# Substitutions in a minibinder against a Flavobacteriales SprT-like protein

The target was a SprT-like domain-containing protein from Flavobacteriales.

Target sequence: MKSIEKVTKALSDLFNKAKKPKFEIVEQIGNTNAFGQASAGFYQDGSLGEVYPIKIAHKTFKSWMQLGSTVGHELIHVIDFYGNYPIWRTRFGPDGAKARTEINAHRWQIQMSAPVNMPRYNSFINQVYVGSNLKPYGIN

Starting binder: DDDDDDEEEEILEILEAIYDKILRVAIRLREKGDSEAVRELFAAFFRAFQILERHDDDDDVEEVLEILLEFFENI

Folding the sequences together gives this model.
């Protein structure tokens, strides 16, 4: 682990991002069994506000595969926040935007054969599809 | 205990350093319309964790983490 400190310091010095933490380790994400959570604030005009630190539950560190899957999933949300997510919120509402970024993140996890709760994802997609938030957008 | 917390904090520091680099590159690639390159970036990101998982034993994982550092220095 001493060499990890050297690697960590080199990475930190190279990128020098000491302003605000980008990740926060938490005991539990709300009252859920989630492994991680990305979130952001939005102004009344729909533009992106603050992107909050990604929350990572302690249990996520039980394996490198779970950690990589979770961090990658949440980073896709952050990339969406800086991309089309504000547009999706305005055009399709918060639920439509959430559905779209969750599809993006889960598609990547499935493609990589990464750890993912497929029953929960399938249930979420079926619920949103039945609610018609995604029908006008061609998502099945 | 304290040792597990220290390891999490060290891993977190690596993730902190990677965050800005991945985000900046991915956004730039998406703006160029190169969705294939974004997908390749995230595949490479995940492969580092696959490598770590396969080599996570009593052996020193610092070598694998140094590979991760080297990768992100070059993108």
């Amino acid at each position: 682990m001493k060499s990890i400190e050297k690697v960590t310091k080199a990475l930190s010095d190279l990128f020098n991002k000491a302003k605000k933490p980008k990740f926060e380790i938490v005991e539990q994400i709300g009252n859920t069994n989630a492994f991680g959570q990305a979130s952001a604030g939005f102004y009344q005009d729909g533009s992106l506000g603050e992107v909050y630190p990604i929350k990572i539950a302690h249990k996520t560190f039980k394996s490198w595969m779970q950690l990589g899957s979770t961090v990658g999933h949440e980073l896709i949300h952050v990339i969406d926040f800086y991309g089309n997510y504000p547009i999706w919120r305005t055009r399709f509402g918060p639920d439509g935007a959430k559905a779209r970024t969750e599809i993006n993140a889960h598609r990547w996890q499935i493609q990589m054969s990464a750890p993912v709760n497929m029953p929960r994802y399938n249930s979420f997609i079926n619920q949103v599809y039945v609610g018609s938030n995604l029908k006008p957008y061609g998502i099945n | 205990d304290d040792d597990d917390d220290d390891e999490e904090e060290e891993i977190l520091e690596i993730l902190e350093a990677i965050y800005d680099k991945i985000l900046r590159v991915a956004i730039r690639l998406r703006e160029k319309g190169d969705s294939e390159a974004v997908r390749e970036l995230f595949a490479a990101f995940f492969r580092a964790f696959q490598i770590l998982e396969r080599h996570d034993d009593d052996d020193d994982v610092e070598e694998v983490l140094e590979i991760l550092l080297e990768f992100f220095e070059n993108i």

All structures and binding effects described here were computed, not measured in a laboratory.

## Y19F

Y19F, in helix 1 of the starting binder, was predicted to be harmful. The tyrosine had lain against target K22, F23, I54, L75 and V78, whereas phenylalanine reached only P21 and L75. Removing the hydroxyl may have changed how the ring sat. The starting binder remained the template, the best design so far.

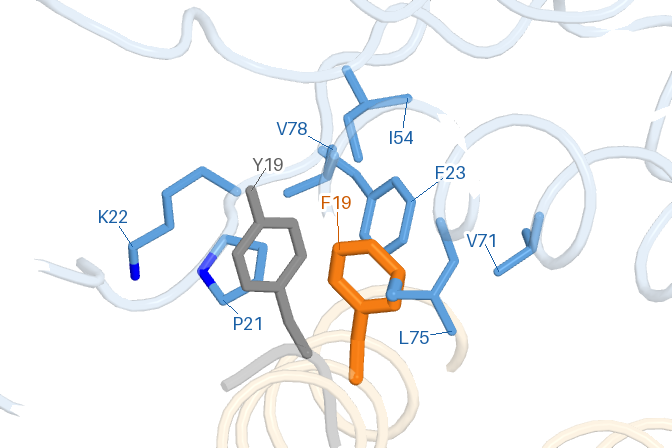
Y19F (old side chain gray, new orange) near target P21, K22, F23, I54, V71, L75 and V78 (blue). Here and below, any dashes link polar atoms that lie close in one sampled model; the text goes by what most predictions agree on, which may be fewer bonds.

## D5E, F46W and L52A

Together, D5E, F46W and L52A increased predicted affinity. In helix 2, W46 kept the phenylalanine's contacts with target M65, G68, S69, W108, M112 and A114, reached P115, and hydrogen-bonded to the M112 backbone. A52 still touched target W64, while E5 had no lasting contact. The larger indole and its NH donor offered a plausible explanation, but no substitution was tested alone. This mutant became the template.

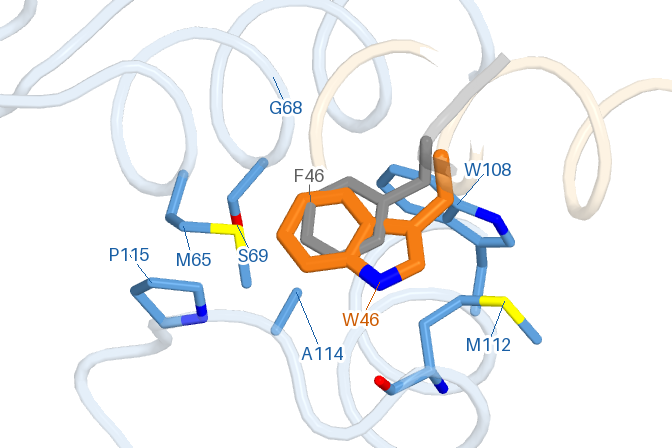
F46W among target M65, G68, S69, W108, M112, A114 and P115.

## I14V

With I14V in helix 1, computed binding went up. Neither side chain stayed in contact with the target, so the contacts did not explain the gain. I14V joined the earlier substitutions in the template.

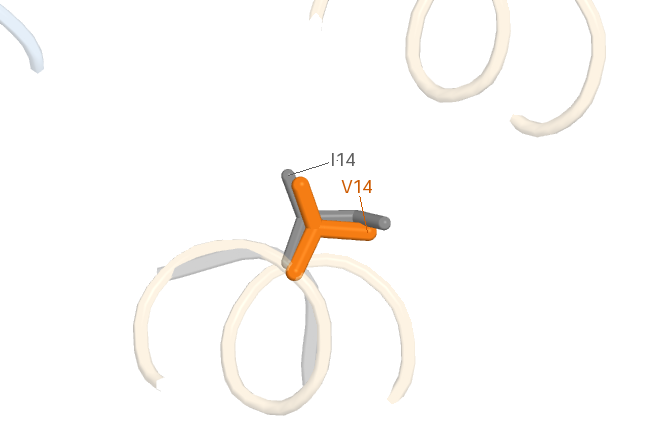
I14V, with no target residue close enough to draw.

## F45K

F45K in helix 2 caused a large predicted loss. The ring had covered target G68, V71, G72, L75 and W108; lysine made no persistent contact, and the binder shifted. A charged side chain probably suited this largely nonpolar patch poorly.

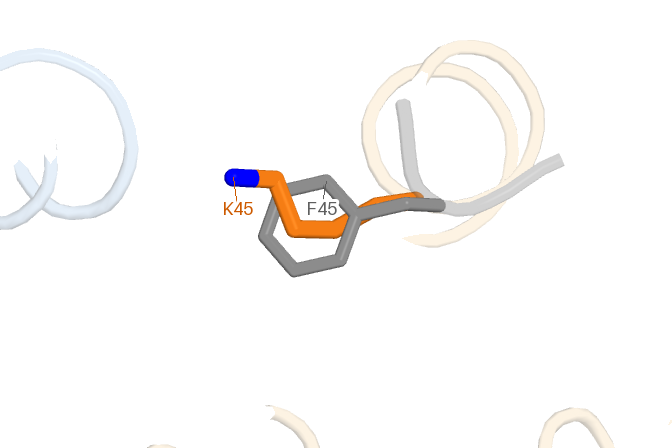
F45K, with the old binder overlaid on the new pose and no target residue in range.

## E16D

E16D in helix 1 was expected to hurt binding. Glutamate had contacted target P21, K22 and F23 and hydrogen-bonded to the backbone of the latter two. Aspartate only grazed K22 and F23, apparently too short to make those bonds despite its equal charge.

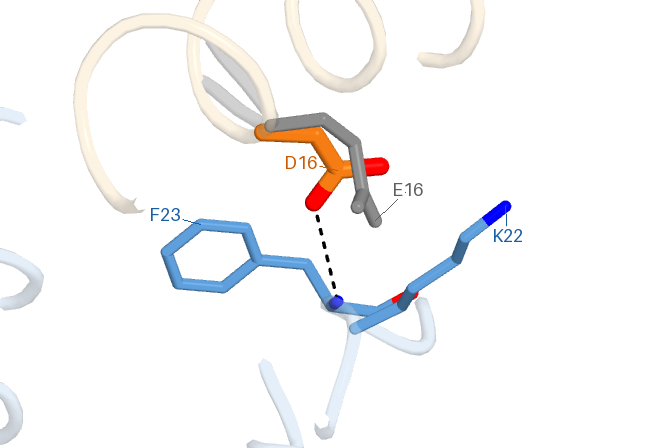
E16D beside target K22 and F23, with the old binder overlaid.

## Y19Q

Predicted affinity decreased with Y19Q. Glutamine hydrogen-bonded to the target P21 backbone and still touched F23 and L75, but gave up K22, I54 and V78. The new bond seemingly could not replace the ring's broad coverage.

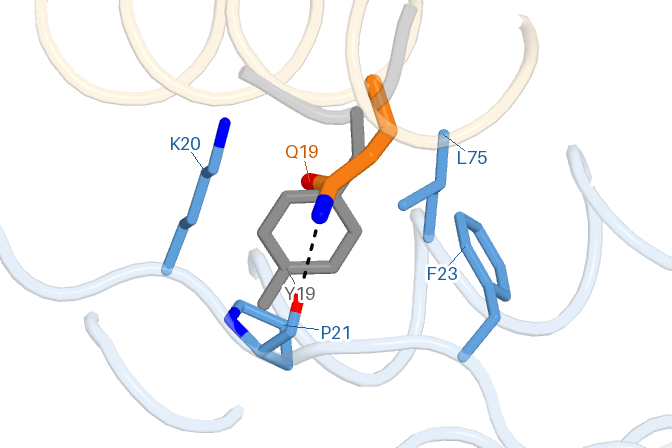
Y19Q near target K20, P21, F23 and L75, with the old binder overlaid.

## A43S

A43S in helix 2 was predicted to be harmless. Serine touched target M112 as alanine had, suggesting room for a small polar group. It offered no advantage and was not kept.

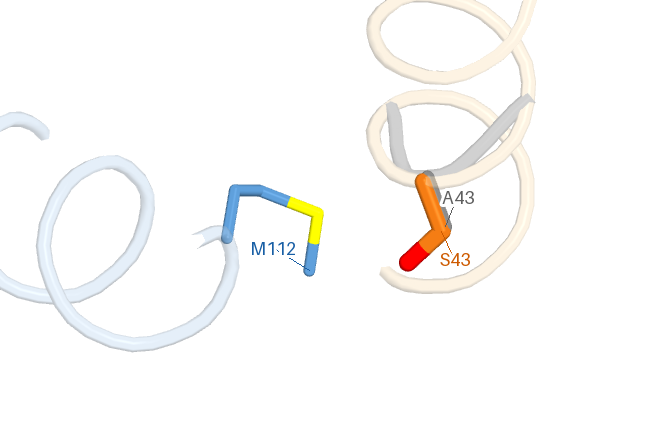
A43S beside target M112, with the old binder overlaid.

## F45I, E53Y and V64T

The combination of F45I, E53Y and V64T was predicted to be very harmful, and the binder could not be placed reliably. In the template, F45 had covered the patch around target V71, E53 had hydrogen-bonded to the backbone of target W64 and M65, and V64 in helix 3 had touched target W64. Any of these substitutions could have been responsible.

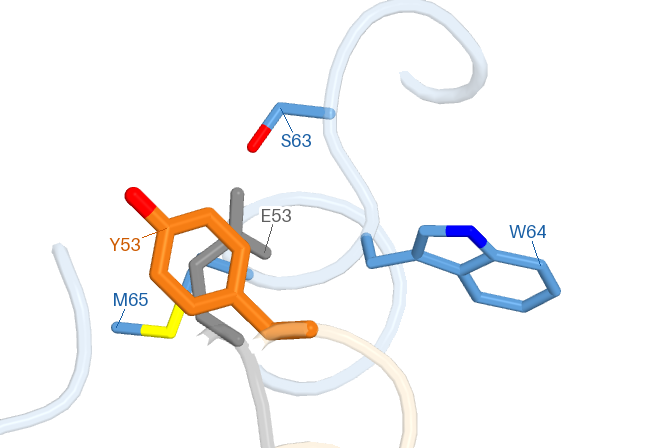
E53Y near target S63, W64 and M65.

## E8R, L12A and Y19F

E8R, L12A and Y19F, all in helix 1, left computed binding about the same. R8 lost the hydrogen bond to target H58 but lay along I25, H58 and F61, and A12 kept I25 while losing F23. F19 contacted target P21, F23, I54, V71, E74, L75 and V78, a broader fit than in the single mutant. Its fit therefore seemed to depend on the surrounding sequence. The template was unchanged.

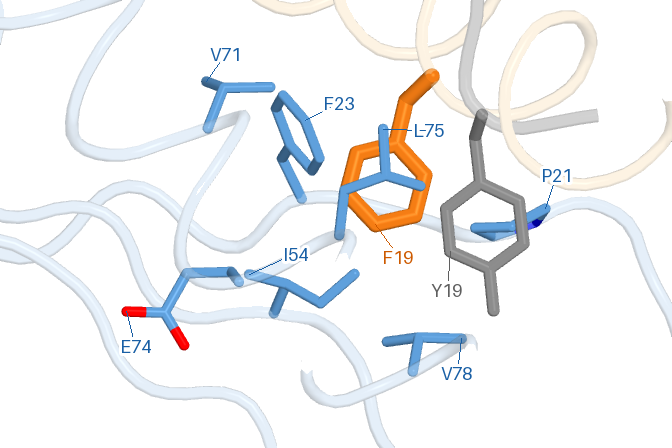
Y19F among target P21, F23, I54, V71, E74, L75 and V78.

## D20E

D20E in helix 1 was predicted to be neutral and was not retained. Both acids merely brushed target K22, so extra length probably mattered little here.

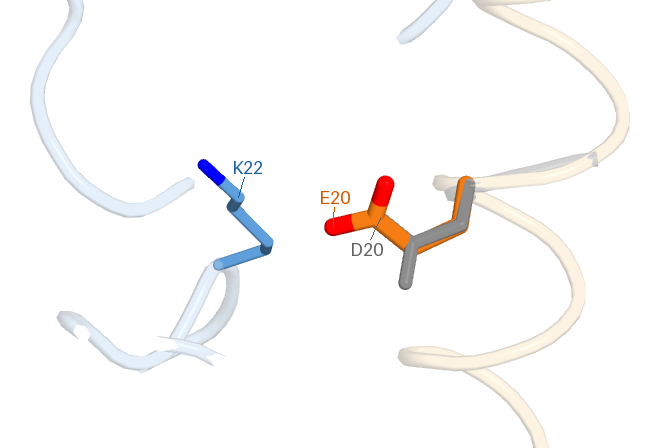
D20E beside target K22, with the old binder overlaid.

## I22L

Computed binding went down with I22L in helix 1. Isoleucine had rested against target L75, which leucine scarcely reached. Since the two are isomers, the difference likely lay in their branching.

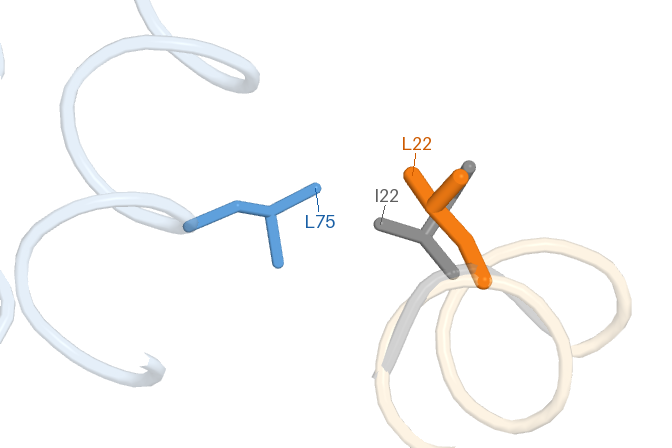
I22L beside target L75, with the old binder overlaid.

## E8G, E9Q and D56F

E8G, E9Q and D56F together sharply decreased predicted affinity, and the binder moved. G8 lost the hydrogen bond to target H58, F56 in helix 2 lost the one to target W64, and position 9 remained marginal to target I25. Glycine may also have destabilized helix 1, but the individual effects were not separated.

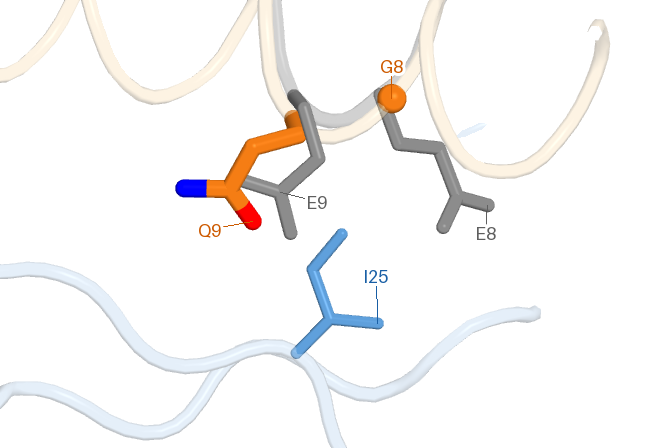
E8G and E9Q near target I25, with the old binder overlaid.

## E9L, L12F and I22Y

E9L, L12F and I22Y in helix 1 gave a large predicted loss. F12 still met target F23 and I25, and Y22 still met L75, so the bulkier rings found no new partners. L9 had no lasting contact, and binder E8 no longer lay against target H58. These modest changes did not account for so large a loss.

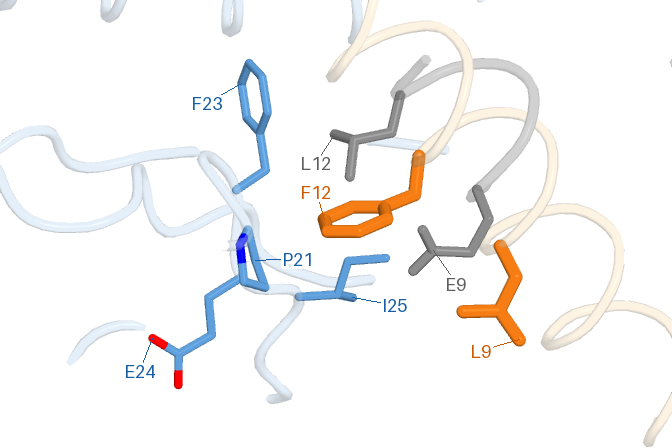
L12F and E9L near target P21, F23, E24 and I25.

## F42L

F42L in helix 2 was predicted to be harmful. Leucine kept target L75, I76 and W108 but lost G72, I79 and a backbone hydrogen bond to W108. The smaller side chain probably underfilled this hydrophobic site.

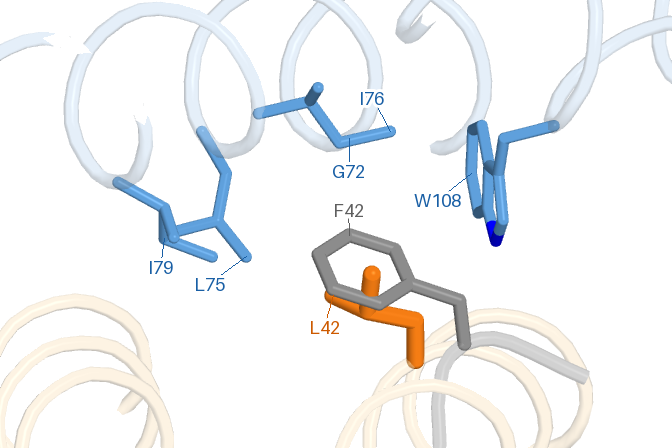
F42L among target G72, L75, I76, I79 and W108.

## F49L

F49L in helix 2 lowered predicted affinity. The ring had spanned target W64, L67 and G68, whereas leucine touched W64 and M65, and the binder shifted. A flat ring may better cover the surface that glycine leaves open on the target helix.

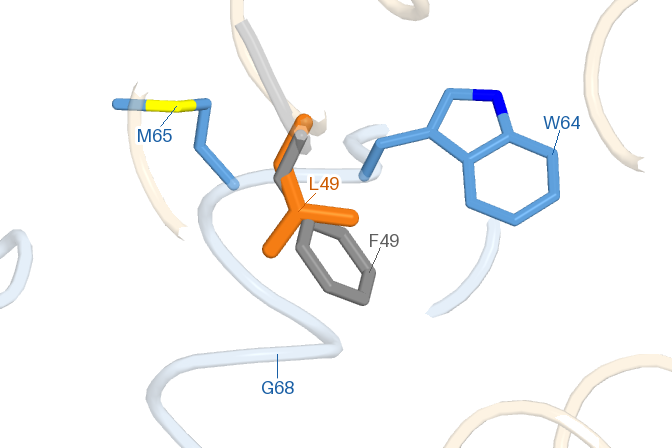
F49L near target W64, M65 and G68, with the old binder overlaid.

## F42V, F45H and L65E

With F42V, F45H and L65E, computed binding fell steeply and the binder changed position. V42 lost target L75 and I79, H45 kept only V71, and E65 in helix 3 lost the leucine's contact with target W64. The result fitted the single mutants at 42 and 45, although no one substitution could be blamed.

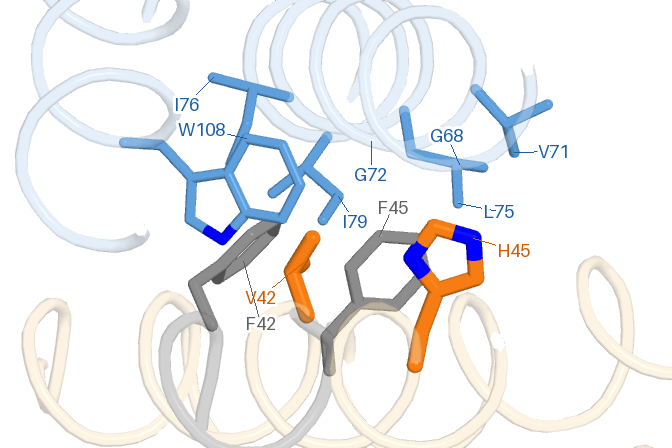
F42V and F45H near target G68, V71, G72, L75, I76, I79 and W108.

## E8D, I11V and E16K

E8D, I11V and E16K in helix 1 were expected to hurt binding severely. D8 kept the hydrogen bond to target H58, and V11 kept target F61 and W64. K16 lost the backbone bonds to target K22 and F23 and brought a positive charge near K22. This made E16K the likeliest cause, though it was not isolated.

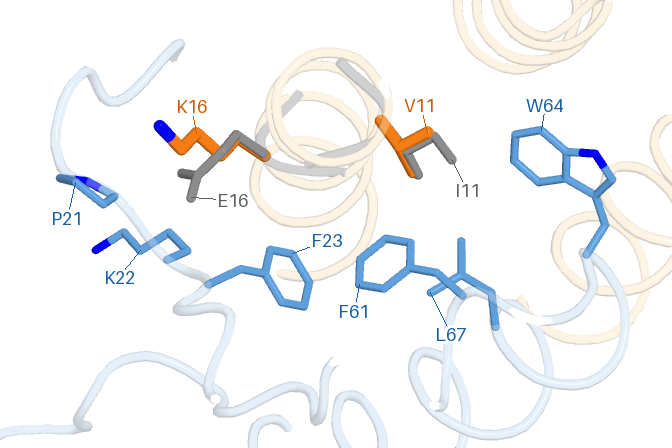
E16K and I11V near target P21, K22, F23, F61, W64 and L67, with the old binder overlaid.

## Final design

The best design carried D5E, I14V, F46W and L52A. It had higher predicted affinity than the starting binder and a confidently modelled interface.

Final binder: DDDDEDEEEEILEVLEAIYDKILRVAIRLREKGDSEAVRELFAAFWRAFQIAERHDDDDDVEEVLEILLEFFENI

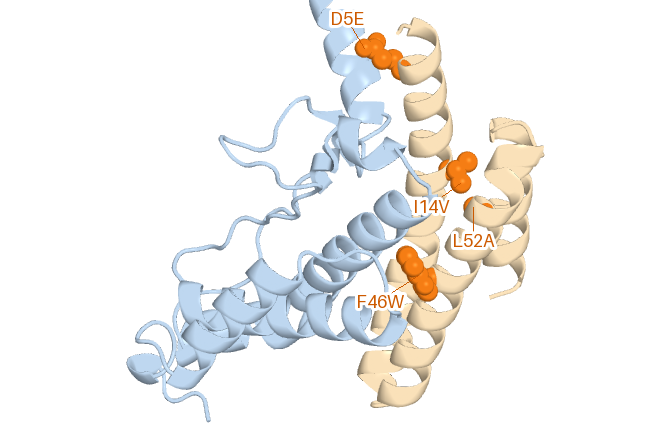
The final complex, with the target pale blue, the binder pale orange and the substituted side chains as orange spheres.

## What the predictions favored

The predictions favored an aromatic face on binder helix 2, with F42, F45 and F49 covering the hydrophobic target surface around G68 and G72. Tryptophan at 46, reaching P115 and the M112 backbone on the target, was part of an improved combination. In helix 1, they favored tyrosine at 19 near target F23 and L75, with phenylalanine tolerated in one combination, and isoleucine at 22.

Among polar residues, glutamate was favored at binder position 16, where it reached the backbone of target K22 and F23. Binder E53 and D56 hydrogen-bonded around target W64, but were changed only in combinations. Position 20 accepted either acid, position 43 accepted serine, and valine was preferred at 14 for no evident reason.

The predictions argued against leucine at binder positions 22, 42 or 49, glutamine at 19, a shorter acid at 16 and, most strongly among single substitutions, lysine at 45.